Substitutions in a nanobody against a Rieske protein

The target is a Rieske (2Fe-2S) protein from Sphingomonadales: MTDYVAAGAADLPPGSSACRTVAGRALIVARAQDGTYHAVANRCSHAALPLDGGRVRGSSIVCPHHGARFDLKSGRVLGPPAHEGIVAYPTRERDGVVEVWLL

The starting nanobody, numbered sequentially rather than by an antibody scheme: QVQLVESGGGSVQAGGSLRLSCAASGYISSIIAMAWFRQAPGKGDERVAVINLKKGKTNYADSVKGRFTISQDNAKNTVYLQMNSLKPEDTALYYCASYDLRGDELILSNWGQGTQVTVSS

The predicted pose of the binder on its target:
Amino acid sequence: MTDYVAAGAADLPPGSSACRTVAGRALIVARAQDGTYHAVANRCSHAALPLDGGRVRGSSIVCPHHGARFDLKSGRVLGPPAHEGIVAYPTRERDGVVEVWLL
Amino acid sequence: QVQLVESGGGSVQAGGSLRLSCAASGYISSIIAMAWFRQAPGKGDERVAVINLKKGKTNYADSVKGRFTISQDNAKNTVYLQMNSLKPEDTALYYCASYDLRGDELILSNWGQGTQVTVSS
């Protein structure tokens, strides 16, 4: 039995993101410039606003509201204005599907 | 509120083993999972292993599967990373983090300071 759940098709362009519903949760599924897939919480830690619409920059995501930056692998904050990280979930691509381990 | 303290790092020859510890203290009742991350020079963070403290389920990076084992000791509020068959590529600052439930929201809010692991060939 796998602990991963499906998070939609592996059809994102590199350097892009989309909000997807994964097991009833709104997550940001992002594809880094190197082609890898990532899943993070749809909540910027700076102002508790949605991260949806954030820009992918290399292997980080930039909040669209105030420019807070987070690492896609760890969710760690990469600079002001945010001071806390966001949840980054283990993520993989299998057979054309993005899969996420929801903890 | 929550403090995470890592220990057990050091220098070891390739093929050797180390066991890292991450002790949690403070307001730990909200913690539902803990993870080990590592940061090698010039590289971004890599999630190495995660354990769900309630269910006991684990997840490993492909680069460490079969060599590293994450485990917990609930009596000591401590999570371990047993690292076997170490390679020079495993050289990194290893740090732990906690996944906390605040209300109905999962957050990743606590990190330790890290413990250095150096693997020489």

All structures and effects of sequence changes described here are computed, not measured.

The first mutant changes the binder's N to V at position 59 in CDR2 and Y to R at position 99 in CDR3, and shows far poorer predicted binding. N59 originally hydrogen bonds to target Y4 and rests against P90 and W101, while Y99 lies on target V87 and L103. The mutant has no reliable pose. Losing that bond or placing a charge on a hydrophobic patch could be responsible.

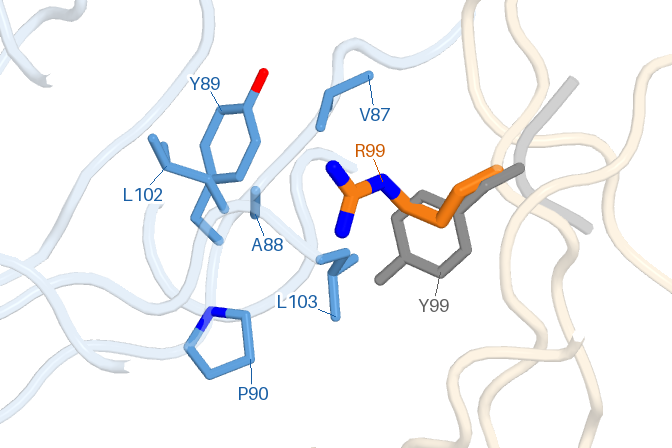
Y to R at position 99 near target V87 and L103, with the old side chain gray, the new one orange and target residues blue. Throughout, dashed lines are the polar contacts of just the one model drawn; only those that persist from model to model count as bonds in the text.

Computationally, the binder carrying L to I at position 106, L to R at position 108 and S to R at position 109 binds far less favorably than the starting design. Both CDR3 leucines originally touch target V87, which may suit arginine poorly, but the pose is too uncertain to tell.

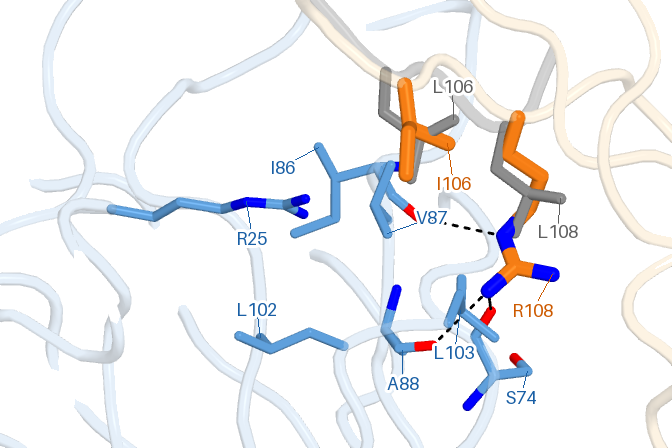
L to I at position 106 and L to R at position 108, near target I86 and V87.

With L to I at position 106 and L to F at position 108, the nanobody is predicted to bind more tightly. The two residues leave target V87, I106 for target R43 and F108 for target S45 and E84. Binder I107 takes over V87, and binder S109 gains a backbone hydrogen bond to target G85, although binder E105 loses its salt bridge to R43. The loop seems to settle into a better fit, and both substitutions enter the running best.

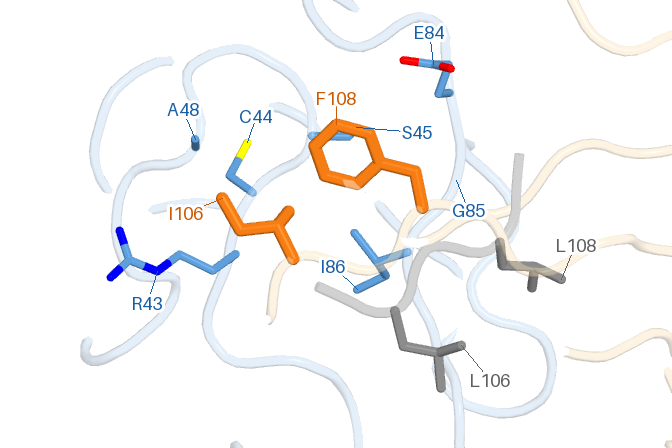
L to I at position 106 and L to F at position 108, with target R43, S45 and E84.

Combining V to M at position 50, I to L at position 106 and S to T at position 109 leaves predicted binding about unchanged. In CDR2, the longer M50 adds target P90 and L103 to its W101 contact, and L106 stays on target R43. T109 moves onto target V87, giving up serine's hydrogen bonds to G85 and I86. Gains and losses may cancel, and the running best stands.

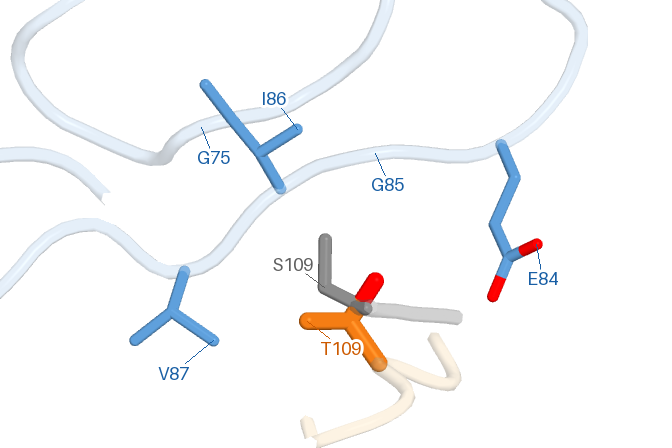
S to T at position 109, beside target G85, I86 and V87.

In the model, the binder carrying K to W at position 57 binds comparably to the running best. This CDR2 residue trades a salt bridge with target D3 for contact with target T2 and W101, apparently an even exchange. Lysine stays.

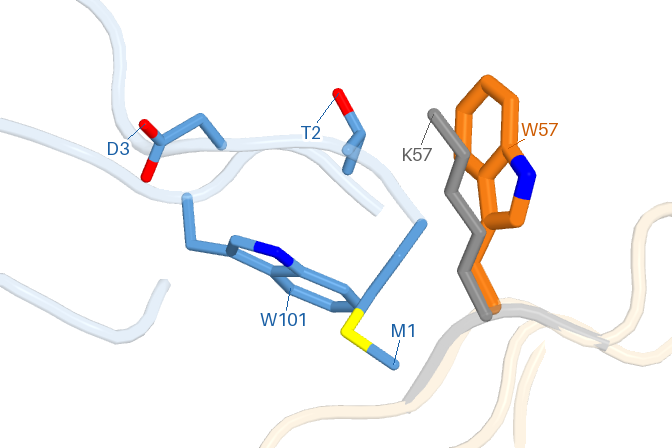
K to W at position 57, with target T2, D3 and W101.

The mutant with R to Y at position 102 in CDR3 is expected to bind about as tightly as the running best. Arginine's salt bridge to target E84 disappears and tyrosine only grazes target A48, but binder E105 regains its bridge to target R43, perhaps compensating. The substitution is not kept.

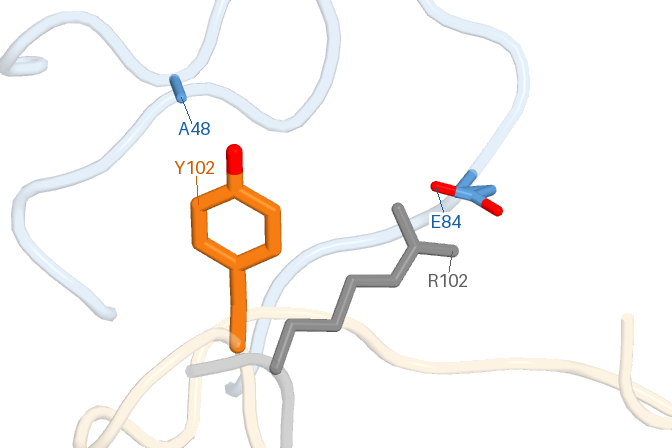
R to Y at position 102, with target A48 and E84.

Changing S to I at position 109 gives far poorer predicted binding. Isoleucine touches target G85 and I86 but loses serine's hydrogen bonds to both, and several contacts elsewhere vanish. The threonine mutant lost those bonds without an overall penalty, so isoleucine's greater bulk and missing hydroxyl probably matter too.

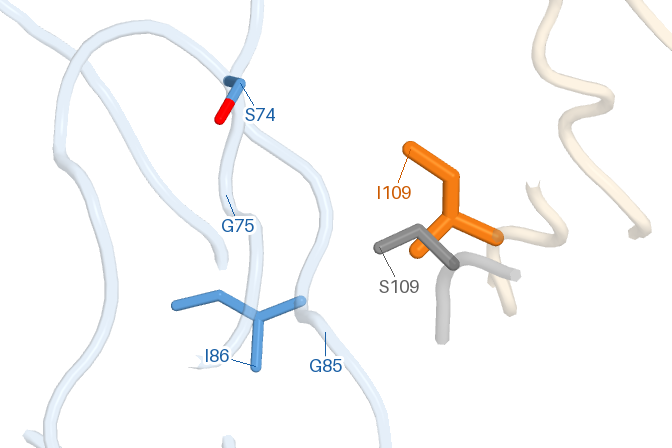
S to I at position 109, beside target G85 and I86.

Computationally, the binder carrying K to Q at position 57, Y to F at position 99 and R to Y at position 102 compares unfavorably with the running best. F99 keeps tyrosine's contacts with target V87 and L103, but the salt bridges to target D3 and E84 both go. Each was dispensable alone, so their joint loss may be the cost.

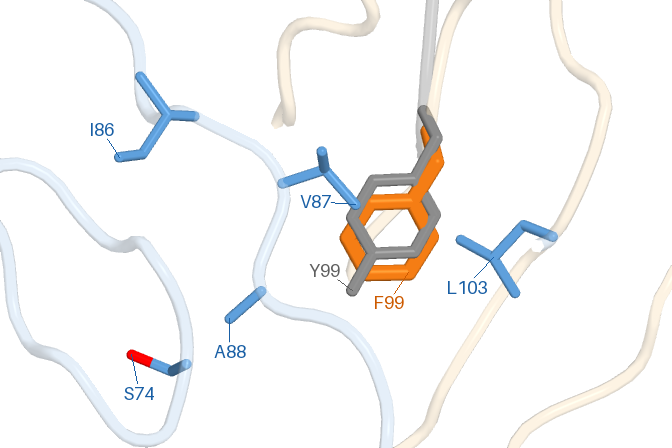
Y to F at position 99, with target V87 and L103.

With Y to F at position 99, F to E at position 108 and S to D at position 109, the nanobody is predicted to bind far less tightly. No dependable pose emerges. Two acids replace residues lying against target E84 and G85, so repulsion from E84 and the loss of the ring at 108 are plausible causes.

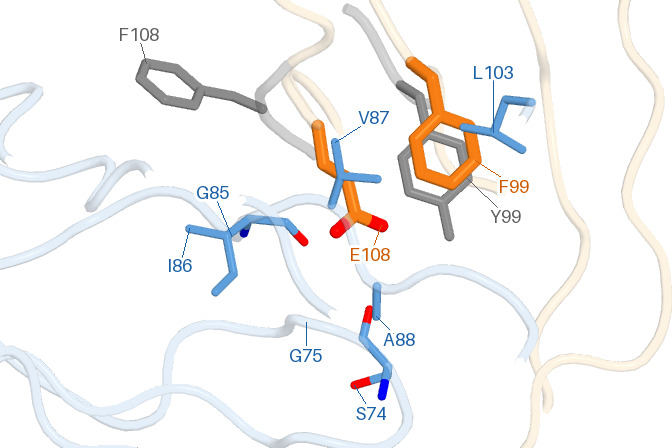
Y to F at position 99 and F to E at position 108, near target G85, V87 and L103.

The mutant with Y to F at position 99, L to R at position 101 and I to A at position 107 shows better predicted binding. F99 stays on target V87 and L103, and position 101 has no lasting contact before or after. Where isoleucine leaned on V87, A107 forms a backbone hydrogen bond with it and touches target R43. Binder I106 adds a backbone bond to target Y89, and binder E105 pairs with R43 again. The smaller residue may let the loop lie closer, though no substitution is isolated. All three join the running best.

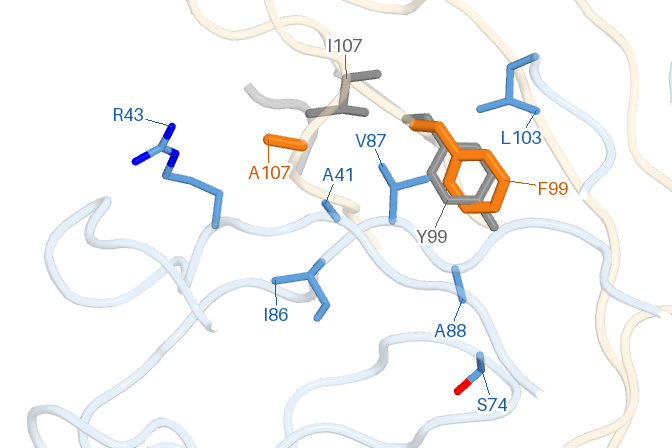
Y to F at position 99 and I to A at position 107, with target R43, V87 and L103.

In the model, the binder carrying A to Y at position 33 in CDR1 binds far less favorably than the running best. Tyrosine touches target L103 as alanine did, while binder I106 loses target V87. That small change hardly explains the drop, though the ring may crowd the site.

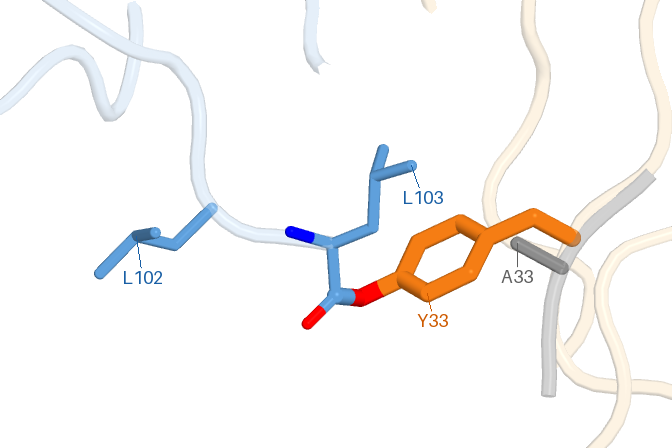
A to Y at position 33, with target L102 and L103.

The mutant with E to Q at position 105 and I to M at position 106 is expected to bind less tightly than the running best. M106 preserves isoleucine's contacts with target V87, Y89 and L103, but neutral Q105 cannot form the salt bridge to target R43. The charge is a likely factor, although binder A33 and N59 also lose packing.

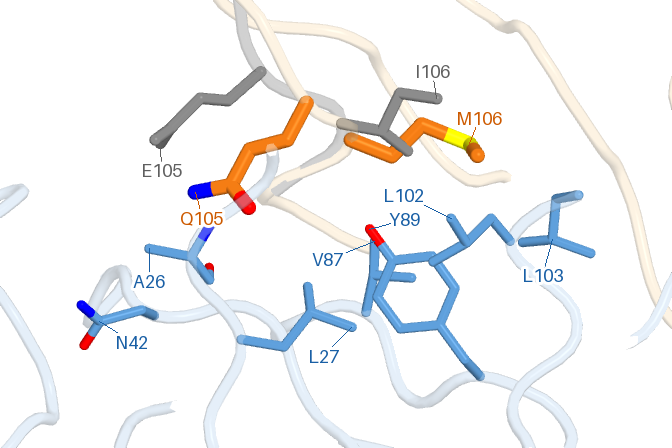
E to Q at position 105 and I to M at position 106, near target A26, V87, Y89 and L103.

Combining K to P at position 55, R to S at position 102 and E to L at position 105 gives poorer predicted binding. Position 55 in CDR2 loses only a glancing contact with target L103. L105 still touches target R43, but the salt bridges to R43 and E84 are gone, as is binder N59's hydrogen bond to target Y4. Any of these losses could contribute.

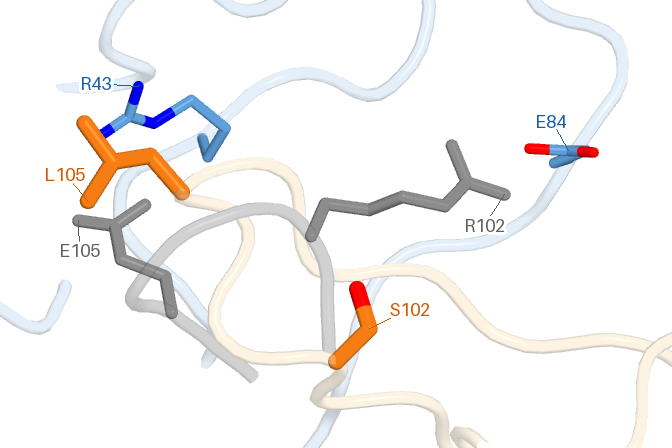
R to S at position 102 and E to L at position 105, with target R43 and E84.

Computationally, the binder carrying F to Y at position 108 and S to A at position 109 compares unfavorably with the running best. Y108 covers target R43 and S45 as phenylalanine did. A109 keeps the backbone bond to target G85 but has no hydroxyl to bond with I86, which may account for the decline.

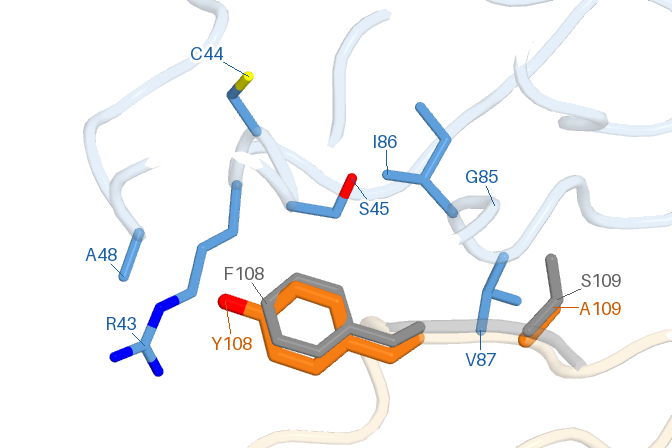
F to Y at position 108 and S to A at position 109, with target R43, S45, G85 and I86.

With G to S at position 103 and A to L at position 107, the nanobody is predicted to bind about as tightly as the running best. Binder position 103 stays clear of the target. L107 meets target V87 through packing instead of a backbone bond, and binder I106 and F108 gain contacts with target R43 and C44, perhaps offsetting the lost bonds to R43 and Y89. Neither substitution is kept.

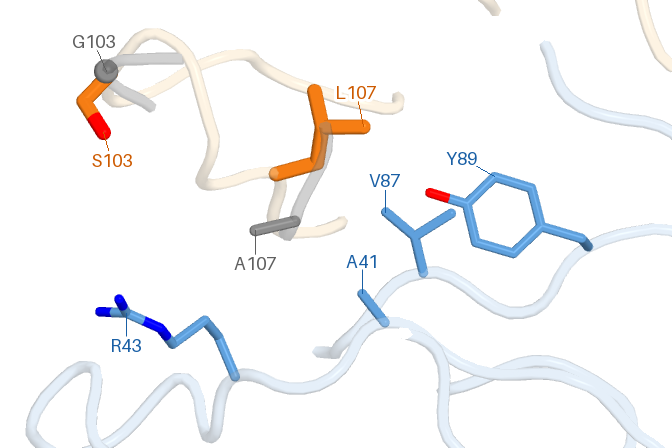
G to S at position 103 and A to L at position 107, near target R43, V87 and Y89.

Changing A to S at position 107 leaves predicted binding about unchanged. Serine keeps alanine's contact with target R43 and its backbone bond to V87, and the hydroxyl seems to add little. Alanine stays.

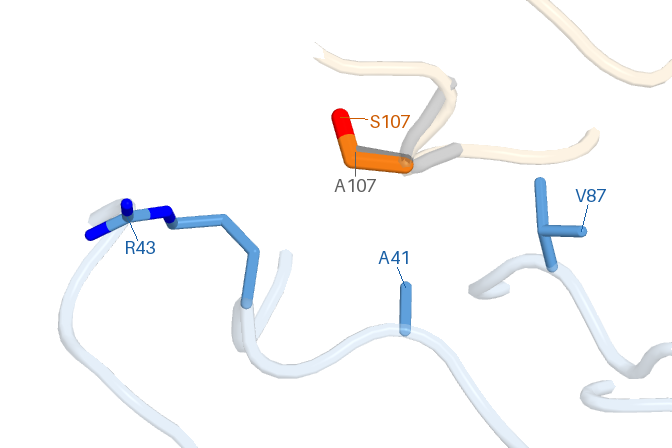
A to S at position 107, with target R43 and V87.

In the model, the binder carrying F to Y at position 99, F to H at position 108 and S to H at position 109 binds far less favorably than the running best. Y99 loses target V87, H108 leaves target R43 and S45, and H109 bonds to target A88 instead of G85 and I86. With the R43 salt bridge and Y89 bond also gone, the loop appears displaced.

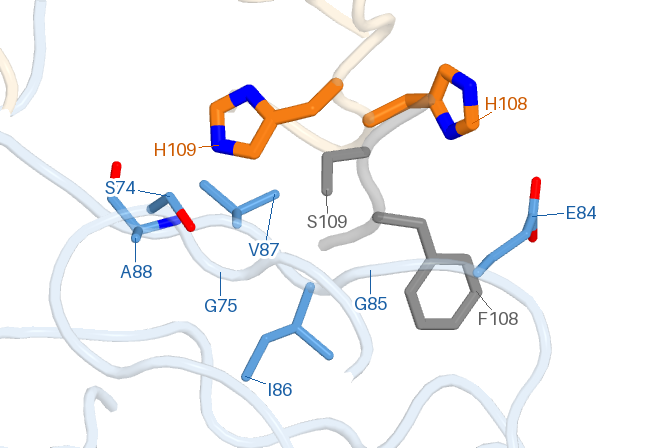
F to H at position 108 and S to H at position 109, near target E84, G85, V87 and A88.

The mutant with A to Y at position 33 and F to Y at position 108 is expected to bind far less tightly than the running best. The tyrosines add hydrogen bonds to target L103 and R43, respectively, but binder N59 loses target Y4 and P90. Y33 alone gave a similar drop, making it the likelier cause.

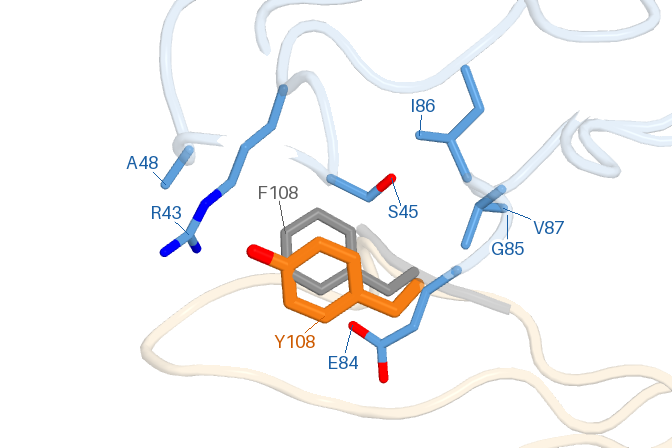
F to Y at position 108, with target R43 and S45.

Changing R to F at position 102 gives better predicted binding. The salt bridge to target E84 gives way to packing against target R43 and A48, while binder N110 picks up a hydrogen bond to E84. The nonpolar ring seems to suit this surface, though tyrosine, tried in an earlier loop sequence, hardly reached it. This substitution is kept.

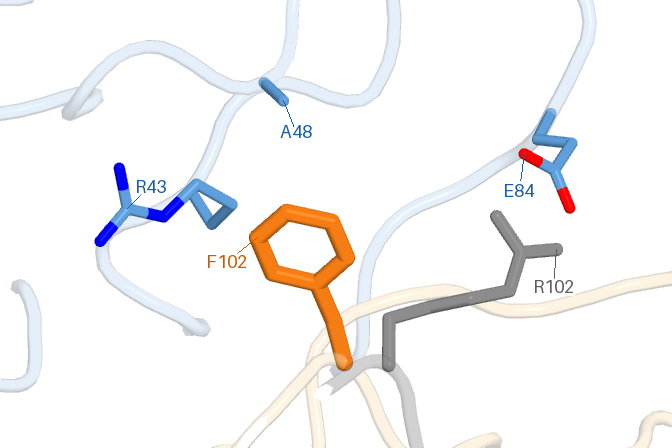
R to F at position 102, with target R43, A48 and E84.

That mutant is the overall best, with a confidently modelled interface and far better predicted binding than the start: QVQLVESGGGSVQAGGSLRLSCAASGYISSIIAMAWFRQAPGKGDERVAVINLKKGKTNYADSVKGRFTISQDNAKNTVYLQMNSLKPEDTALYYCASFDRFGDEIAFSNWGQGTQVTVSS

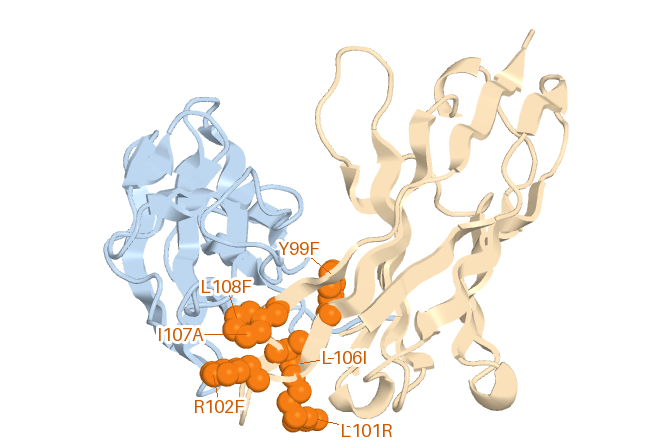
The final complex, target pale blue and binder pale orange, with side chains that differ from the start as orange spheres.

The predictions favor a CDR3 that follows the target's backbone from G85 to Y89 and covers its nearby side chains. Binder positions 99 and 106 suit an aromatic and an aliphatic residue, respectively, by target V87 and L103. Phenylalanines at 102 and 108 cover target R43, S45 and A48, with binder E105 pairing with R43. Position 109 does best with a small hydroxyl side chain, while 107 accepts alanine, serine or leucine.

Outside CDR3, the favored design keeps binder V50, K57 and N59 against target D3, Y4, P90 and W101. Its framework residues F37, D45, R47, Y95 and W111, never varied here, contact target K73, S74, R76, A88 and P90. The predictions disfavor tyrosine at binder position 33 and isoleucine at 109, along with combinations that put charges or histidines at 108 and 109 or remove the acid at 105.